Student: The target is an ABM domain-containing protein from Acetobacteraceae: MAKSLYATLKALPGKRETLRDLLTKLAGDVRVEPGCERFMVYTLASDPDLFHVEETYRNDAAFKAHMATEHGKVFNQTITPLVEGGGSEVVFLDAVI

The starting nanobody, numbered sequentially along its chain, is: QVQLVESGGALVQPGGSLRLSCAASGFTVEFLYERWYRQAPGKEREWVATIIVVQGSTAYEDSVKGRFTISRDDARNTVYLQMNSLKPEDTAVYYCAKQSSDTTVRDDPYSWGQGTQVTVSS

Predicted structure:
Amino acid sequence: MAKSLYATLKALPGKRETLRDLLTKLAGDVRVEPGCERFMVYTLASDPDLFHVEETYRNDAAFKAHMATEHGKVFNQTITPLVEGGGSEVVFLDAVI
Amino acid sequence: QVQLVESGGALVQPGGSLRLSCAASGFTVEFLYERWYRQAPGKEREWVATIIVVQGSTAYEDSVKGRFTISRDDARNTVYLQMNSLKPEDTAVYYCAKQSSDTTVRDDPYSWGQGTQVTVSS
Repeated sequence: MAKSLYATLKALPGKRETLRDLLTKLAGDVRVEPGCERFMVYTLASDPDLFHVEETYRNDAAFKAHMATEHGKVFNQTITPLVEGGGSEVVFLDAVI
Repeated sequence: QVQLVESGGALVQPGGSLRLSCAASGFTVEFLYERWYRQAPGKEREWVATIIVVQGSTAYEDSVKGRFTISRDDARNTVYLQMNSLKPEDTAVYYCAKQSSDTTVRDDPYSWGQGTQVTVSS
């Protein structure tokens, strides 16, 4: 069963471009993971500091593999001083269609 | 439903140390994120520390960096907050929050326990 989620990252003042560049690099790394089906990075139209990331992985095992990646660890450590709360906030989703 | 129980809060002198624990009960789930928050009287709840369970990565609010350490015991599914060099401004009720990817568990990003009181006073 596919695993879908969105993540929210709010850039601290002056950190938007750095966070965008890091998320852009991360997207390239995540999209080549065998189990990644979707990884899309946006900002809210109303708030360009608020990043919204939509992710889908083939199944639970693929999502666990994604969470264990070195590129994910490096990203999560690097963004600590760049975002409110020191990391992303995630919400898991059930597909309707 | 997962239940979270914080413990280890106490009255301690400035410069002292405490170790908080947060155990999950109810049924076995895999957690992705485990976090500590605190709330002083009359203030909003504020984030203190996070551990990303699979990665072991940790993050801390600036005022606690170097003094607090978040860790976990995988076998007991318990998260800890080691608090050193405590200051009066660390006085608060400390809450843990855990997030699971299991859709059979409540999908609220955080469930809050009752908290454990930490008081730093001479």

Tutor: All structures and outcomes here come from comparing computer predictions of the complex, and none is measured.

Student: What does Ser101Ile do in the nanobody's CDR3?

Tutor: It is predicted to boost binding. Position 101 keeps its backbone hydrogen bond to target Lys3, but where serine rests against target Phe92, isoleucine reaches Phe63 and Lys64 on a helix. The larger nonpolar side chain probably covers that surface better. Binder Leu32 also gains contact with target Val90, and binder Tyr33 a hydrogen bond to target Ser88. This candidate becomes the parent sequence.

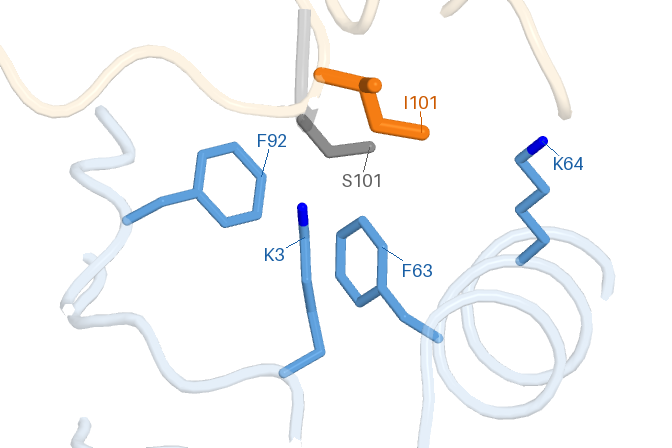
Ser101Ile, with the old side chain gray, the new one orange, and target Lys3, Phe63, Lys64 and Phe92 blue. Throughout, dashed lines are the polar contacts of just the one model drawn; the text follows the consensus of the predictions, so the two can differ.

Student: What about Thr103Phe together with Tyr110Lys, both in CDR3?

Tutor: The pair is computed to be unfavorable and is dropped. Thr103 makes a backbone-to-backbone hydrogen bond with target Phe92, and Tyr110 a hydrogen bond with target Glu89. Neither replacement holds a steady contact, even though lysine could in principle pair with that glutamate. Either mutation could be responsible.

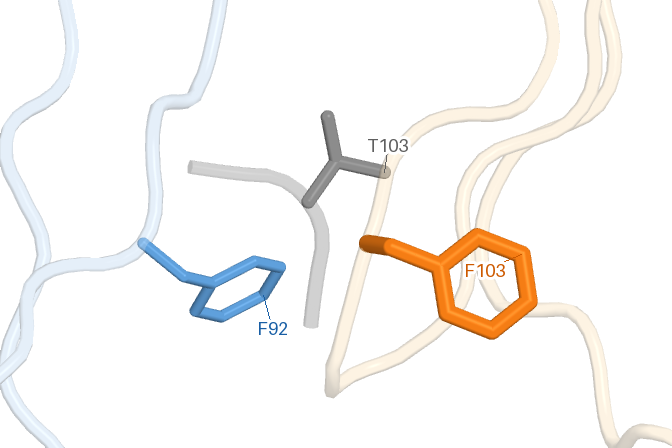
Thr103Phe, shown with target Phe92.

Student: And Gln99Ile with Tyr110His, in the same loop?

Tutor: That is a large predicted loss, so the parent sequence stands. Gln99 hydrogen-bonds to the backbone of target Val90, which isoleucine only grazes, and histidine fails to keep the tyrosine's bond to target Glu89. Two polar links to one strand disappear together, so this candidate cannot separate their costs.

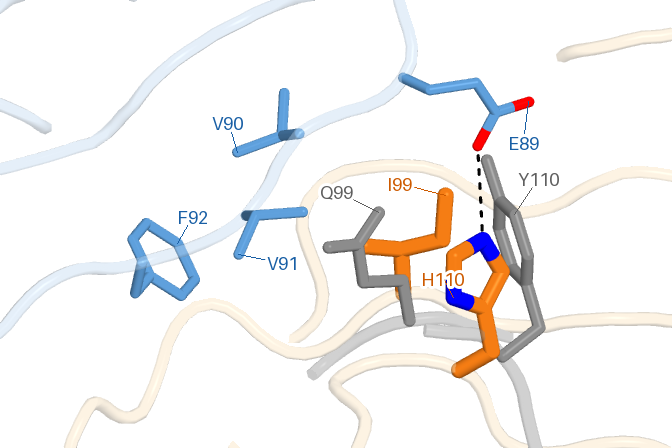
Gln99Ile and Tyr110His, with target Glu89, Val90, Val91 and Phe92.

Student: How does Gln99Ile fare alone?

Tutor: It is strongly disfavored by the calculation, even with Tyr110 in place. Isoleucine just brushes target Glu89 and Val90, and the hydrogen bond is again missing. An exposed stretch of strand backbone probably needs a polar partner, which the glutamine amide supplies and a hydrocarbon cannot. Gln99 stays.

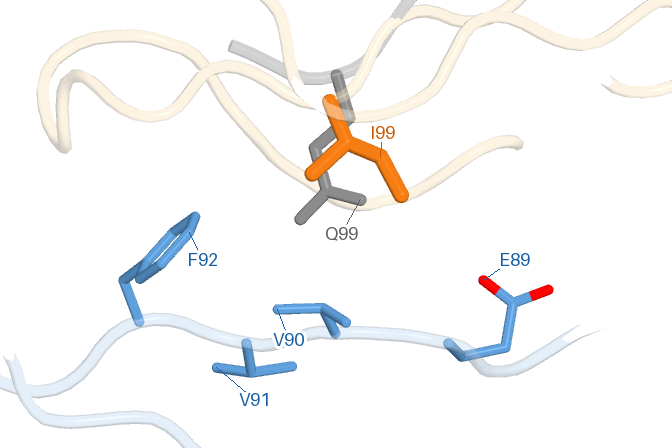
Gln99Ile, with target Glu89, Val90, Val91 and Phe92.

Student: What happens with Leu32Lys in CDR1?

Tutor: It is predicted to diminish binding sharply. Leu32 sits against target Met67, Val90 and Phe92, a nonpolar patch spanning a helix and a strand. With lysine, the nanobody has no reliable placement, so there are no new contacts to interpret. Burying a charge in that patch is the likely problem, and leucine is kept.

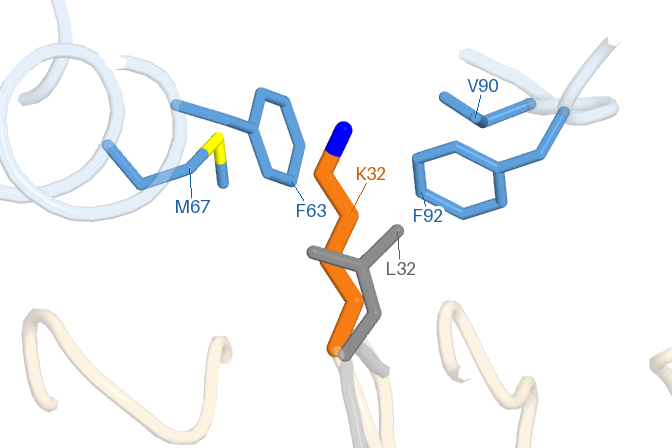
Leu32Lys laid onto the parent sequence's pose, with target Phe63, Met67, Val90 and Phe92.

Student: And Ser57Leu in CDR2?

Tutor: Predicted binding is essentially unchanged. Serine only skims target Lys73 and Gln77, while leucine lies against both and against Asn76 on the same helix. The added contact brings no clear benefit, for reasons the contacts do not reveal, and the mutation is not carried forward.

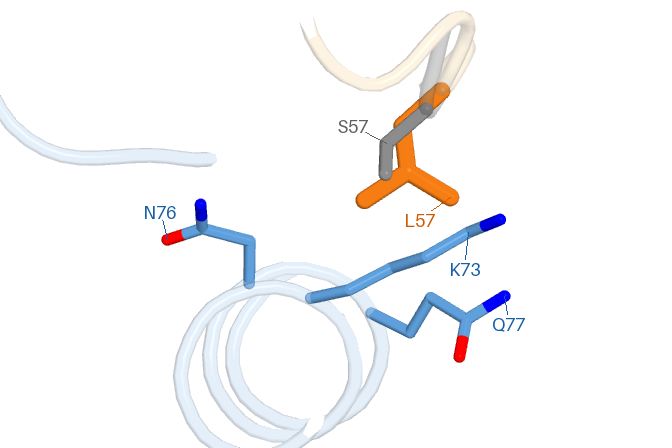
Ser57Leu, with target Lys73, Asn76 and Gln77.

Student: What does Arg35Asn do in CDR1?

Tutor: This candidate underperforms badly in silico. Arg35 hydrogen-bonds to the backbone of target Ser88 and forms a salt bridge with target Glu89. With asparagine, the model cannot settle on a trustworthy complex. Being short and neutral, it presumably offers neither the reach nor the charge, so arginine remains.

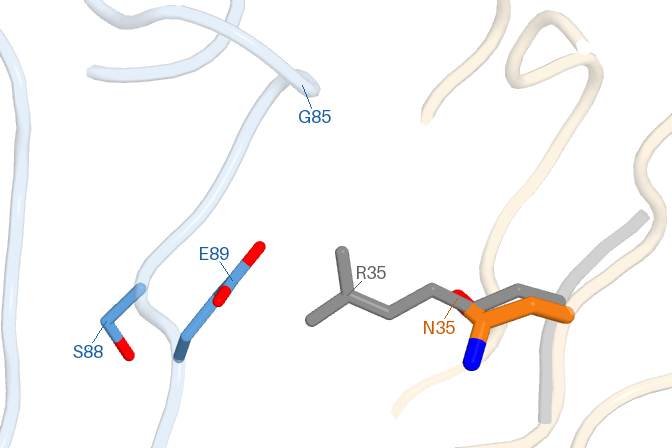
Arg35Asn, with target Gly85, Ser88 and Glu89.

Student: Back at position 32, how about Leu32Trp?

Tutor: It is computed to be highly unfavorable and is set aside. Leucine's packing against target Met67, Val90 and Phe92 gives way to no stable contact, and a new touch between binder Gln99 and target Val90 does not compensate. Being hydrophobic is apparently not enough here, since the indole ring may be too bulky to fit.

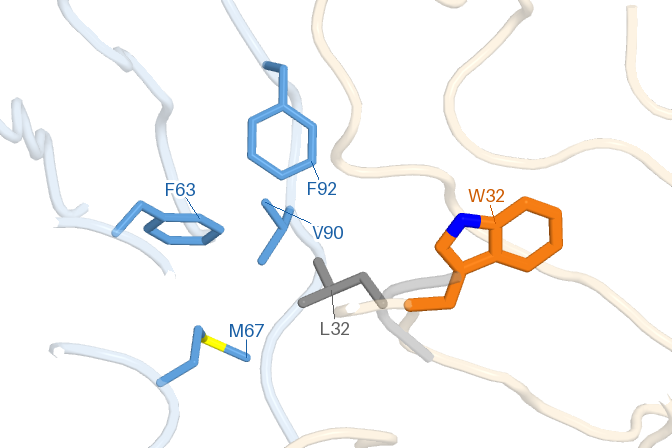
Leu32Trp, with target Phe63, Met67, Val90 and Phe92.

Student: What is the result for Ser57Lys?

Tutor: A steep predicted loss, which leaves the parent sequence as it is. Serine lightly touches target Lys73 and Gln77, whereas the lysine candidate cannot be positioned with confidence. Repulsion from target Lys73 is plausible, though there is no dependable structure to confirm it.

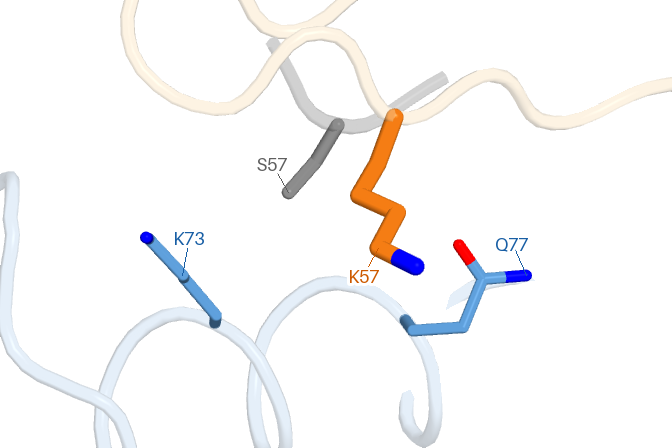
Ser57Lys, with target Lys73 and Gln77.

Student: And Ser57Val?

Tutor: It is predicted to boost binding greatly and joins the parent sequence. In place of serine's glancing contacts, valine nestles against target Asn76 and Gln77, and binder Ala59 gains contact with target Gly86. Even polar residues offer carbon atoms to pack against. Since leucine reaches this helix without benefit, valine's compact, branched shape probably matters more than nonpolarity alone.

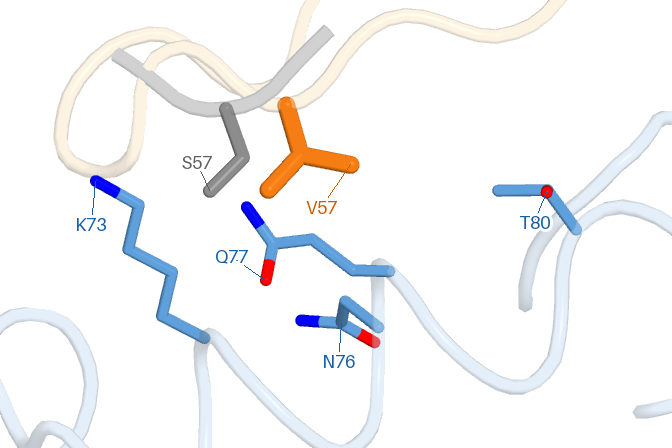
Ser57Val, with target Lys73, Asn76, Gln77 and Thr80.

Student: What does Ile101Leu do?

Tutor: It comes out about neutral in the calculation. Both residues make the backbone hydrogen bond to target Lys3 and lean on target Phe63, which suggests that this site tolerates either branching pattern. The parent sequence keeps isoleucine.

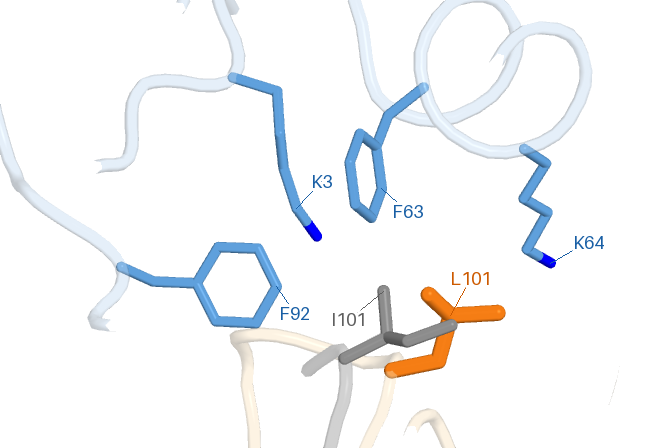
Ile101Leu, with target Lys3, Phe63, Lys64 and Phe92.

Student: How does Val57Asp compare with the parent sequence?

Tutor: The calculation disfavors it heavily, so valine stays. Valine's fit against target Asn76 and Gln77 is replaced by an uncertain binding mode. Aspartate might seem a partner for nearby target Lys73, yet both charges now fare poorly at 57. The cost of stripping water from a charged group would explain both results better than repulsion alone.

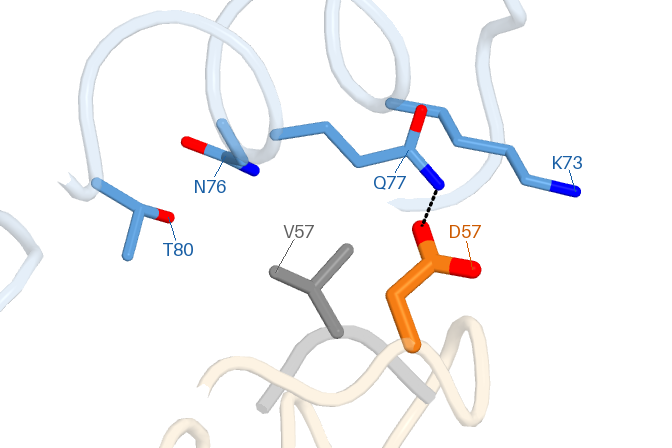
Val57Asp, with target Lys73, Asn76, Gln77 and Thr80.

Student: What about Leu32Gly?

Tutor: That brings a large predicted loss and is not kept. In the current parent sequence, Leu32 touches target Phe63, Met67, Val90 and Phe92, and glycine holds none of them. Binder Val54 also loses target Met67 and Ala68, and binder Ile101 loses its bond to target Lys3. New contacts form from binder Phe31, Thr50 and Gln99 to target Met67, Gly85 and Val90, respectively, suggesting that the interface shifts without the leucine to support it.

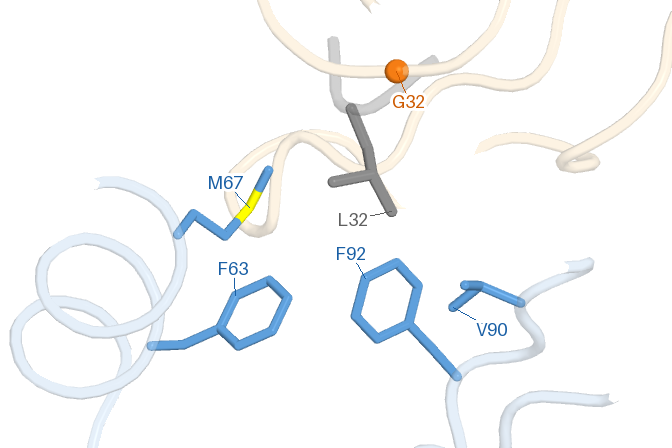
Leu32Gly, with target Phe63, Met67, Val90 and Phe92.

Student: And Ala59Leu in CDR2 combined with Ser100Trp in CDR3?

Tutor: The combination underperforms by a wide margin in silico and is discarded. Ala59 fits against target Thr80 and Gly86, while leucine meets target Gln77 instead, perhaps for lack of room. Position 100 hardly reaches target Phe92 with either side chain. Binder Val57 also loses target Asn76, and binder Tyr110 its bond to target Glu89. The blame cannot be assigned to one mutation from this candidate.

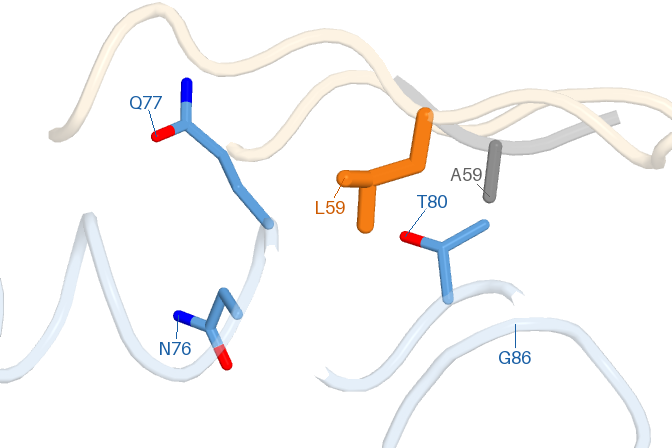
Ala59Leu, with target Asn76, Gln77, Thr80 and Gly86.

Student: What comes of Tyr33His in CDR1 with Val57His?

Tutor: Together they are predicted to diminish binding markedly, and neither is adopted. His33 keeps tyrosine's contact with target Val90 but loses the hydrogen bond to target Ser88. His57 still lies against target Asn76 and Gln77, and adds hydrogen bonds to the Asn76 backbone and target Thr80. The contacts do not readily explain so large a drop, and extra hydrogen bonds evidently guarantee nothing.

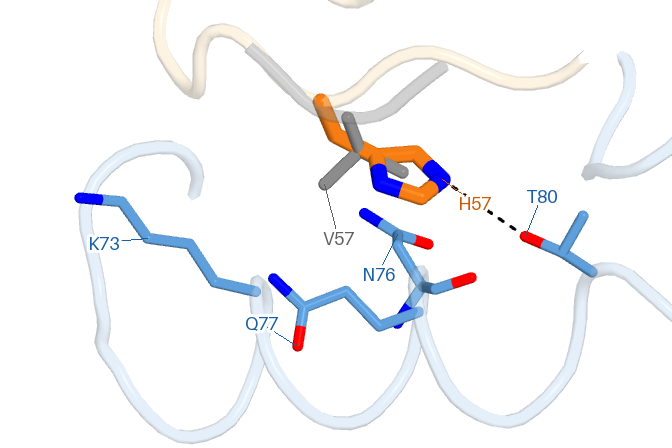
Val57His, with target Lys73, Asn76, Gln77 and Thr80.

Student: How about Tyr33Gln with the CDR3 mutation Arg106Gly?

Tutor: This candidate outperforms the parent sequence in silico and replaces it. Tyr33 hydrogen-bonds to target Ser88 and rests on target Val90, while glutamine only grazes both. Glycine gives up the salt bridge from Arg106 to target Asp94 and makes no lasting contact. These lost contacts do not account for a gain. A more flexible CDR3 or less crowding at 33 might help, but neither mutation is tested alone.

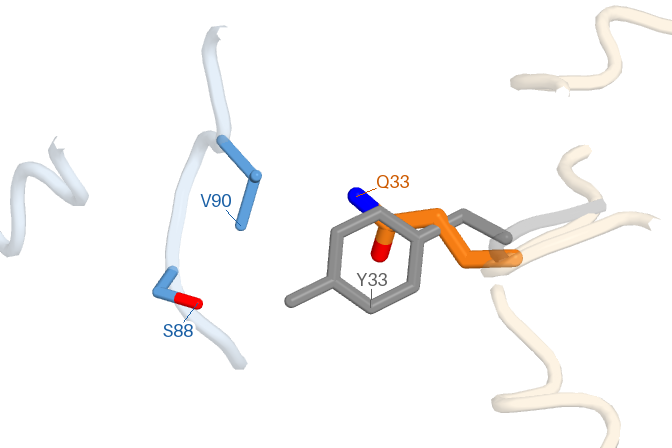
Tyr33Gln, with target Ser88 and Val90.

Student: What does Ser100Trp do by itself?

Tutor: It is computed to be unfavorable, so serine stays. Like serine, tryptophan scarcely meets target Phe92, but binder Thr103 loses its packing on that residue and binder Tyr110 its hydrogen bond to target Glu89. The bulky ring probably disturbs CDR3. The earlier pairing with Ala59Leu does more harm, hinting at a separate cost for that leucine, although the parent sequences differ.

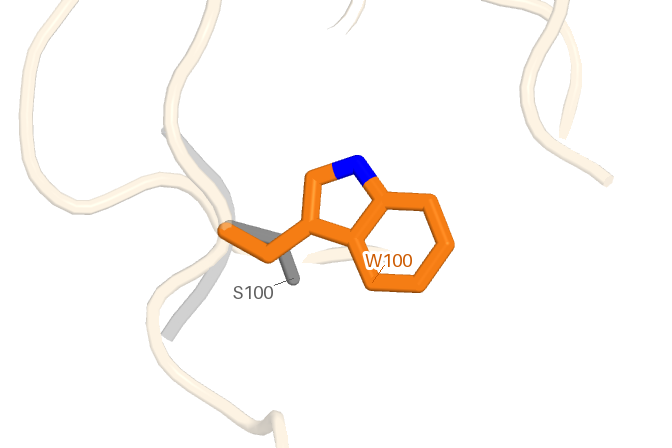
Ser100Trp, with no target residue close enough to be drawn.

Student: Which candidate ranks highest overall?

Tutor: The one carrying Tyr33Gln, Ser57Val, Ser101Ile and Arg106Gly. It is strongly favored over the start by the calculation, and its interface is predicted with confidence. Its sequence is: QVQLVESGGALVQPGGSLRLSCAASGFTVEFLQERWYRQAPGKEREWVATIIVVQGVTAYEDSVKGRFTISRDDARNTVYLQMNSLKPEDTAVYYCAKQSIDTTVGDDPYSWGQGTQVTVSS

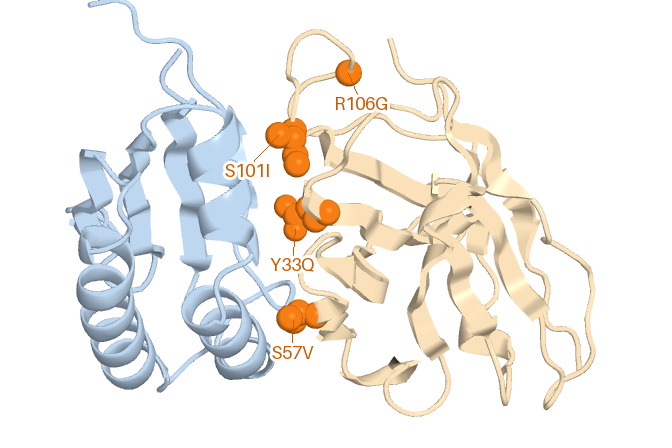
The whole final complex, with the target pale blue, the binder pale orange and the side chains that differ from the start as orange spheres.

Student: So what does this target want from a binder?

Tutor: The predictions favor nonpolar side chains of the right size beside well-placed polar ones. On the target patch formed by Phe63, Met67, Val90 and Phe92, they favor leucine at binder position 32 and isoleucine or leucine at 101. Along target Ser88 to Val90, they favor binder Arg35 and Gln99, which bond to the backbone, with the arginine also pairing with Glu89. Binder Tyr110 bonds to that glutamate too, though it is never changed alone.

Against target Asn76 and Gln77, valine is the best residue tried at binder position 57, and a small residue at 59 appears to suit target Thr80 and Gly86. Binder Glu30 pairs with target Lys64, and binder Gln55 hydrogen-bonds to target Met67 and Asn76, but their importance is untested.

The predictions argue against lysine, tryptophan or glycine at binder position 32, either charge at 57, tryptophan at 100, and giving up the long polar side chains at 35 and 99.